# A minibinder against a Clonostachys cupin domain

The binder covered a patch of loops and neighbouring strands on a cupin type-1 domain-containing protein from Clonostachys. This surface mixed aromatic side chains and small hydrophobic residues with several acidic groups and exposed backbone.

Target sequence: MSTPLPGAVRIVSGNVLPLPAGFNEPIVKTTKDTVETLPTYGGQYRRAFIGKHAFPATNDGEHIADTDPDVPVVNPGGVRIYYLDLSPGFVSPMHRTTSVDYLTVQKGKPILVTPNGPFNVVDGKADYTETIETVCNEGETVVQRGQFHAWKNDTEEWIRILVVAIEAQTQEVKVGDETKRLEEIWL

Starting binder, 68 residues: SFPDYFDKKHLKEIAELFPGAFKIFSDALEKLEKRGKSTNEVKSAYLHGLFETPEKELKKRIKAILAQ

Computed backbone of the complex, before any changes:
Amino acid sequence: MSTPLPGAVRIVSGNVLPLPAGFNEPIVKTTKDTVETLPTYGGQYRRAFIGKHAFPATNDGEHIADTDPDVPVVNPGGVRIYYLDLSPGFVSPMHRTTSVDYLTVQKGKPILVTPNGPFNVVDGKADYTETIETVCNEGETVVQRGQFHAWKNDTEEWIRILVVAIEAQTQEVKVGDETKRLEEIWL
Amino acid sequence: SFPDYFDKKHLKEIAELFPGAFKIFSDALEKLEKRGKSTNEVKSAYLHGLFETPEKELKKRIKAILAQ
Repeated sequence: MSTPLPGAVRIVSGNVLPLPAGFNEPIVKTTKDTVETLPTYGGQYRRAFIGKHAFPATNDGEHIADTDPDVPVVNPGGVRIYYLDLSPGFVSPMHRTTSVDYLTVQKGKPILVTPNGPFNVVDGKADYTETIETVCNEGETVVQRGQFHAWKNDTEEWIRILVVAIEAQTQEVKVGDETKRLEEIWL
Repeated sequence: SFPDYFDKKHLKEIAELFPGAFKIFSDALEKLEKRGKSTNEVKSAYLHGLFETPEKELKKRIKAILAQ
């Protein structure tokens, strides 16, 4: 059993409020902390909370919580930022979220798996027969625009990805004469 | 190929590790099946929870699905 990656280092630099008496600018405080990863209830990968904001964001105070018990990927009206750690051999379900996601590979070589060609989902089953695998190297950026995907780690090392998930308008598409919303689904 | 997260062995493992989440999921499936309704939304919520959400959020989402 491989050892999970250490907690993520997070540096937060912000303004201490209220202002000290006799001064017209706030004290700047910078902290450097380790934010521990936490497993989901399935325990197959781990997440470290970095931050979240609604838009427009605020800069009130110098603290960001170390955990977020409300763990939807999408923060309503804004953004959620976290590290996602994938265990050796991990393969996620094929799924989509309604967010636009900006991901940067911090460690390892995750594989982005997407359907090859057009397909249908009927009774919770997709009928594509092939997928495309895209290796994402350390330092590379992945932008996900509400597409079906799975993440795969076919290596013997833990992978770490920085995820910035931004609430997006749900896409609407035409299926014949009907409108379908491309909502969140896990297959 | 992908794991079958609804096969008997996988479900048994999760039931042993996370019996609360499994009970909520299995009760919801049984209720929907008795009403002749699709179970796909509950299955989707379960998979989402397995990888990304805590048990509390799974409970909330399944309750909302059942109230439809």

In the starting design, the binder's third helix lay across target Pro93 and Trp186 and reached the loop around target Tyr41. The binder's N-terminal loop rested near target Val91 and Met94, and its fourth helix supplied a salt bridge to target Glu184. All structures, and all verdicts on whether an edit helped, hurt or preserved binding, were computed rather than measured. Each variant was made from the running best, initially the starting design, and compared with it.

## The third helix and its neighbours

The variant Y5F/L50G came out far behind the starting design in the prediction. Binder Tyr5 had hydrogen-bonded to the backbone of target Val91 and rested against Pro93. Binder Leu50, in the third helix, had lain against target Tyr41 and Gly42, with its backbone bonded to Thr40 and Gly42. Phenylalanine lacks the hydroxyl, while glycine removes a packing surface and tends to loosen a helix. The variant could not be placed reliably on the target, and either edit may have been responsible.

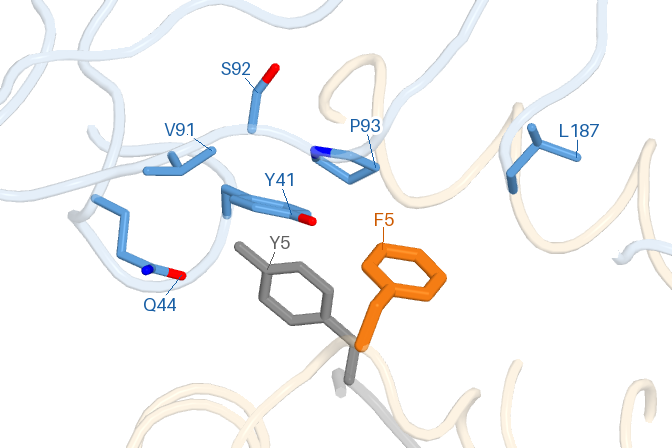
The Y5F edit near target Tyr41, Val91 and Pro93, with the old side chain gray, the new one orange and target residues blue. Dashes in these pictures mark polar contacts in a single prediction; the text counts only contacts that most of the models share.

S44K also fell far behind in the prediction. Binder Ser44, in the third helix, had sat against target Trp186 and hydrogen-bonded to its backbone. A long, charged lysine is probably a poor substitute for a short hydroxyl at such close range, although no dependable complex emerged to show this.

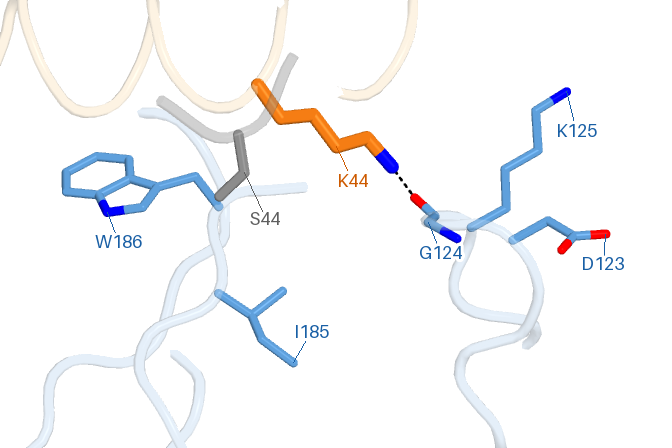
The S44K edit with target Asp123, Lys125, Ile185 and Trp186.

With A21F, the design came out far behind in the prediction. Binder Ala21, in the second helix, had touched target Tyr41. The variant's placement was uncertain, but a phenyl ring may have been too bulky for a space that suited a methyl group.

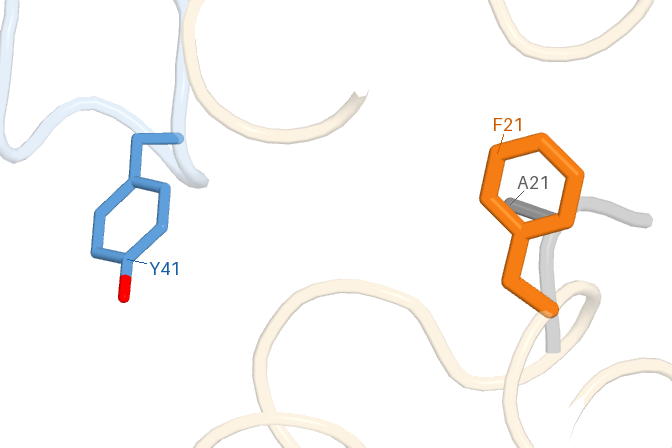
The A21F edit beside target Tyr41.

The prediction put E52G far behind. Binder Glu52, at the end of the third helix, had leaned on target Val73 and Trp186, and with glycine no clear binding arrangement was found. Losing the side chain plausibly cost both that packing and some helix stability.

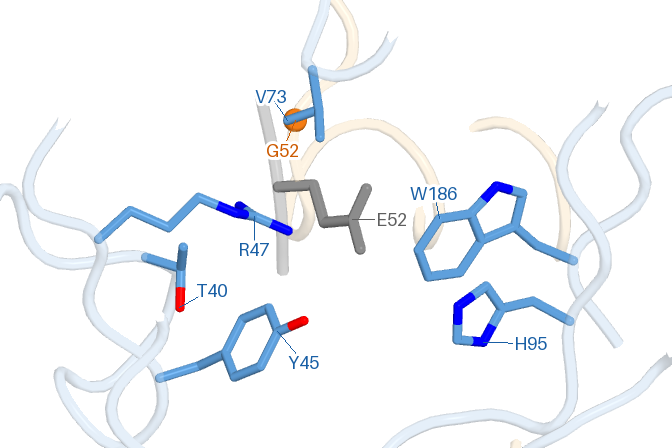
The E52G edit with target Arg47, Val73 and Trp186.

L50F ended far behind in the prediction. Binder Leu50 had fitted against target Tyr41 and Gly42, whereas the phenylalanine variant had no reliable fit. Since both side chains are hydrophobic, shape may have mattered, with leucine letting the binder's backbone approach closely enough to bond to the target loop.

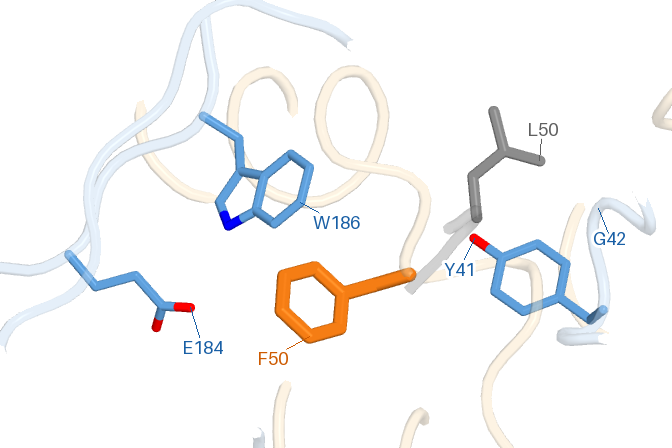
The L50F variant laid onto the earlier design's pose, near target Tyr41, Gly42 and Trp186.

S44V likewise came out far behind in the prediction. Valine is much shorter than lysine, but it cannot replace the hydrogen bond from binder Ser44 to the backbone of target Trp186, and its branched shape is less suited to a helix. The new contacts could not be trusted, yet the two substitutions together suggested a need for a small, polar side chain.

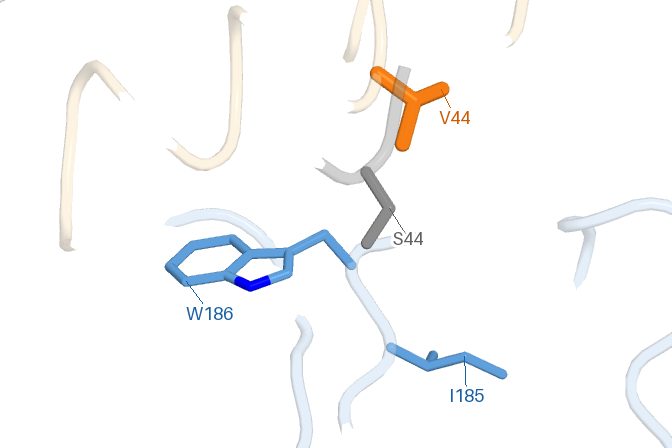
The S44V edit beside target Ile185 and Trp186.

F51H came out behind in the prediction. Binder Phe51, in the third helix, had nestled among target Tyr45, Phe90, Pro93 and Trp186, with its backbone bonded to Tyr45. The smaller, more polar histidine ring probably suited this hydrophobic cluster less well, though its position remained uncertain.

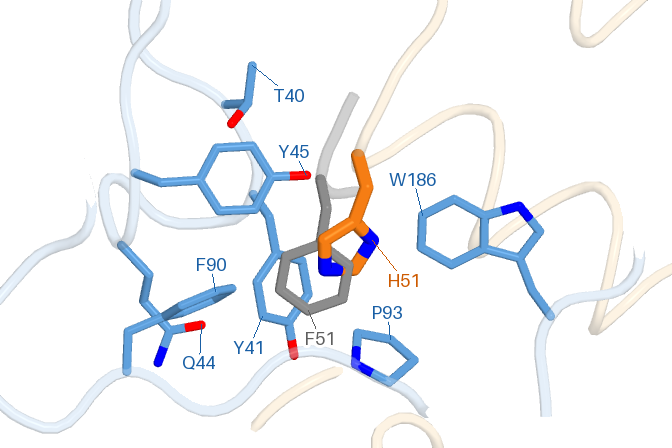
The F51H edit among target Tyr45, Phe90, Pro93 and Trp186.

The pair L50F/R61K landed behind the running best in the prediction. Besides changing the leucine next to target Tyr41, it replaced binder Arg61, the fourth-helix partner of target Glu184. Lysine keeps the charge but has less reach and fewer hydrogen-bond donors. The setback was smaller than with L50F alone, and without a reliable complex the contacts could not say why.

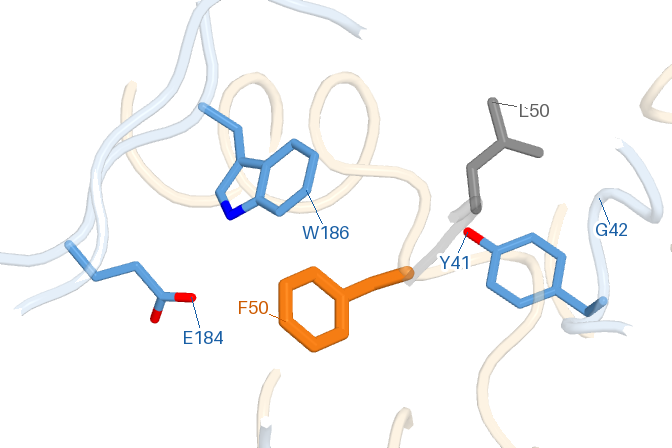
The L50F edit, with the variant laid onto the earlier design's pose, near target Tyr41, Gly42 and Glu184.

## The edge near target Asp123 and Gly124

N40T/Y46E came out far behind in the prediction. Both positions belonged to the binder's third helix, where Asn40 had touched target Gly124 and Tyr46 had made no consistent target contact. No convincing placement was obtained. Exchanging an aromatic ring for a charge might have disturbed the binder's own fold, but the effects of the two edits could not be separated.

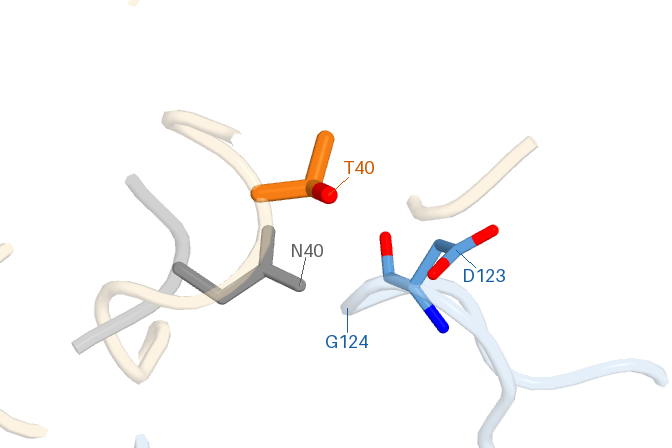
The N40T edit, with the variant laid onto the earlier design's pose, beside target Asp123 and Gly124.

N40S came out ahead in the prediction and became the running best. Where binder Asn40 had met target Gly124, the serine lay against Asp123. Hydrogen bonds also appeared from binder Ser38 to target Asp123 and from binder Glu13 to target Tyr41. The shorter side chain may have let the binder settle differently, improving contacts well beyond the edited position.

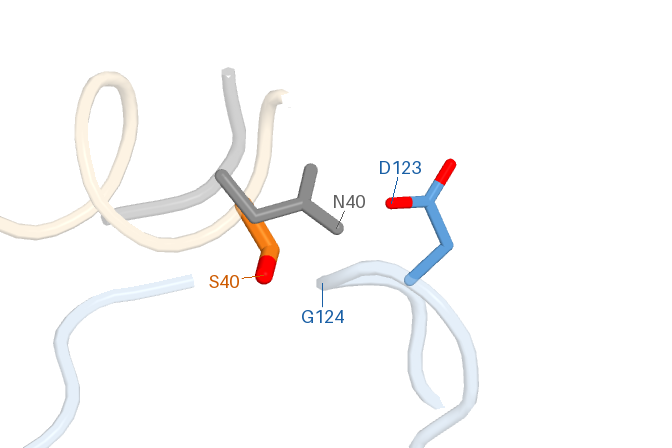
The N40S edit beside target Asp123 and Gly124.

## Around target Tyr41, Pro69 and Trp186

I14H/E52M moved ahead in the prediction, and both edits were carried forward with N40S. In the binder's first helix, Ile14 had rested on target Tyr41, and histidine kept that contact while adding a hydrogen bond. Binder Glu52 had formed a salt bridge with target Arg47 in the running best. Methionine gave this up but still covered target Val73 and Trp186, which suit a flexible nonpolar chain. Either edit, or both, could have supplied the gain.

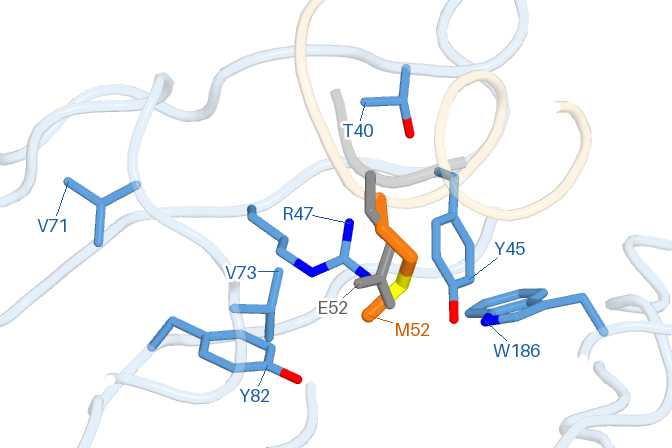
The E52M edit with target Arg47, Val73 and Trp186.

The prediction placed P54I/K56F behind the new running best. Binder Pro54, in the loop after the third helix, had touched target Pro69, while isoleucine met target Leu38 and Phe49 instead. In the binder's fourth helix, Lys56 had formed a salt bridge with target Asp70, while phenylalanine rested on Pro69. The new hydrophobic contacts may not have made up for the lost charge pair or the proline's rigidity.

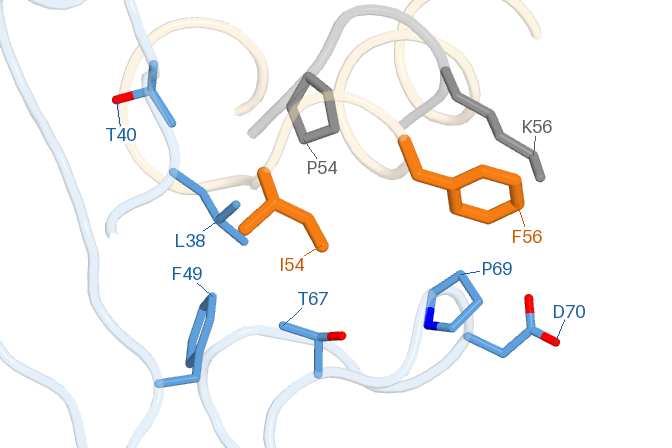
The P54I/K56F edits, with the old binder laid onto the new pose, near target Leu38, Phe49, Pro69 and Asp70.

H10L came out about level in the prediction and was not kept. Binder His10, in the first helix, had only grazed target Tyr41, and leucine did the same. So marginal a contact probably left little to gain or lose.

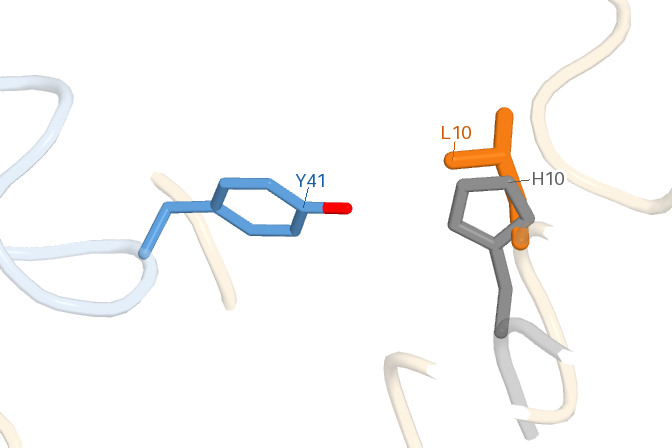
The H10L edit near target Tyr41.

S44K, now made on the updated running best, came out far behind in the prediction. The lysine lost the serine's bond to the backbone of target Trp186 and scarcely reached that residue. The bond from binder Ser38 to target Asp123 also disappeared, as did a backbone bond between binder Leu50 and target Tyr41. Losses toward both ends of the third helix suggested that lysine had disturbed how the whole helix sat.

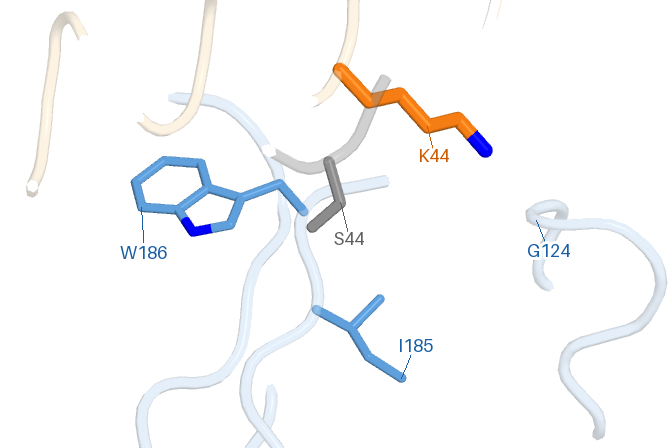
The S44K edit with target Gly124, Ile185 and Trp186.

With H14S, the prediction was roughly even, so histidine stayed. Serine still touched target Tyr41 but made no hydrogen bond to it, and binder Leu17 came into contact with that tyrosine. The extra packing may have compensated, or the histidine's bond may have contributed little to begin with.

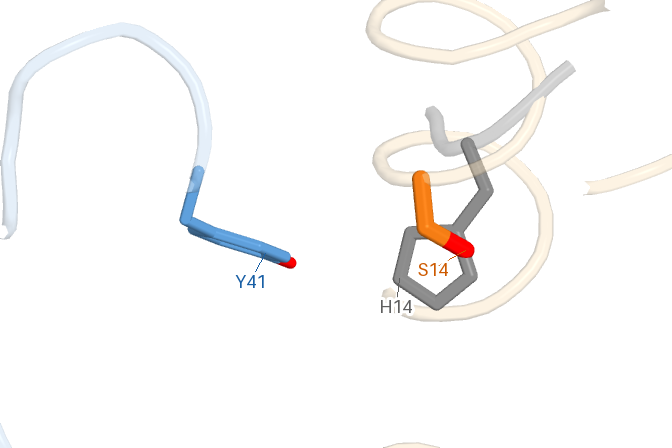
The H14S edit beside target Tyr41.

P54H finished about level in the prediction and was not carried forward. Histidine kept the proline's contact with target Pro69, bonded to the backbone of target Pro39, and met target Asp70 through packing and a bond from its own backbone. Binder Met52 took over contacts with target Tyr45 and Arg47 from binder Phe51. Binder His48 reached target Pro72 but lost its bond to Glu184. These gains and losses apparently cancelled.

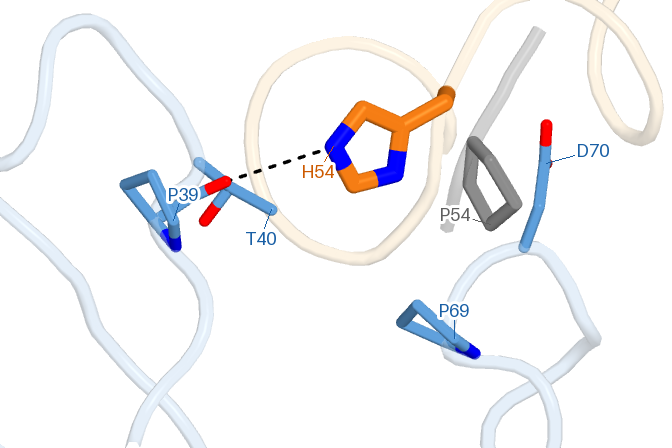
The P54H edit with target Pro39, Pro69 and Asp70.

S44R/H48A dropped far behind in the prediction. Both new side chains still touched target Trp186, but the bonds from binder Ser44 to its backbone and from binder His48 to target Glu184 were gone. Binder His14 lost its bond to target Tyr41, and binder Ser38 and Ser40 lost their contacts with target Asp123. Fresh packing against target Thr40, Pro72 and Thr97 did not rescue the variant. The result fitted the other Ser44 substitutions, although H48A may have shared the blame.

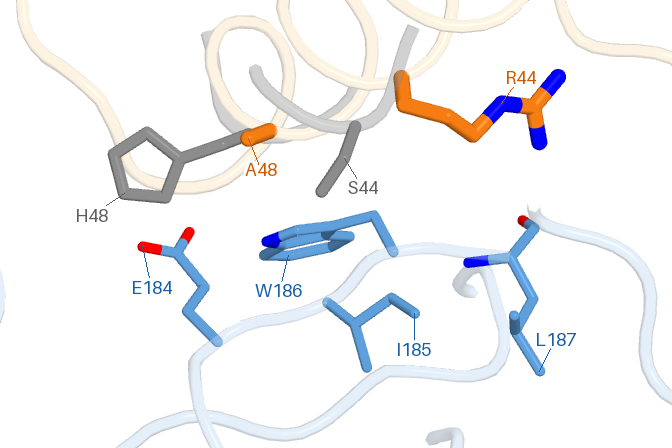
The S44R/H48A edits along target Glu184, Ile185, Trp186 and Leu187.

## The binder's N-terminal loop

F2L came out ahead in the prediction and was kept. Binder Phe2 had contacted target Val91, Met94, Val113 and Ala150, whereas leucine retained only Met94 and Ala150. Binder Pro54 also lost its contact with target Pro69. A smaller hydrophobic side chain may have fitted this patch more comfortably, but the contacts alone did not explain the improvement.

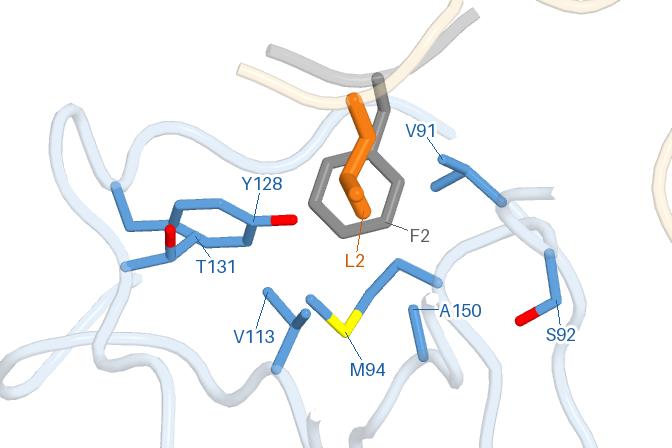
The F2L edit with target Val91, Met94, Val113 and Ala150.

## The whole interface

The overall best design carried F2L/I14H/N40S/E52M. It came out far ahead of the starting design in the prediction, and its interface was modelled with confidence.

Final binder: SLPDYFDKKHLKEHAELFPGAFKIFSDALEKLEKRGKSTSEVKSAYLHGLFMTPEKELKKRIKAILAQ

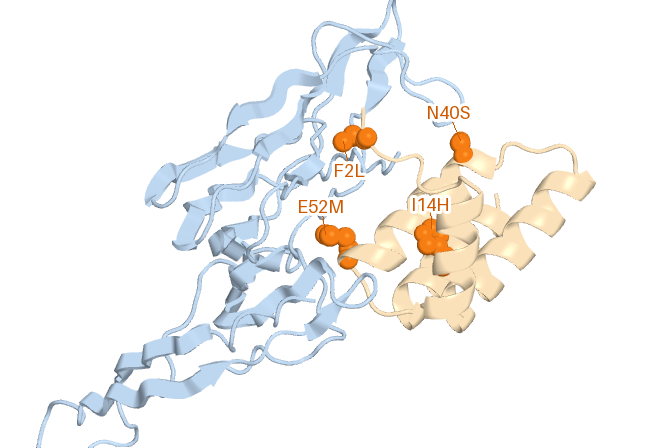
The whole final complex, with the target pale blue, the binder pale orange and the side chains that differ from the start as orange spheres.

The predictions favored a third helix seated closely against target Trp186. Binder position 44 did best with serine, whose small hydroxyl reached the target backbone. Position 51 did better with a nonpolar aromatic ring than with histidine among target Tyr45, Phe90, Pro93 and Trp186. Position 52 appeared to need enough side chain to cover target Val73 and Trp186, with methionine in the best design. Binder Leu47 added hydrophobic packing, and His48 and Arg61 engaged target Glu184, though none of these three was edited alone.

Around target Tyr41, the predictions favored leucine at binder position 50 and tolerated either histidine or serine at 14. At the edges, they favored serine at binder position 40, beside target Asp123, and leucine at position 2, against target Met94 and Ala150.

They disfavored long or branched side chains at binder position 44, phenylalanine at 21 or 50, and glycine in place of the third helix's packing residues. Additional contacts were no guarantee of better predicted binding, especially when they came at the expense of existing hydrogen bonds or salt bridges.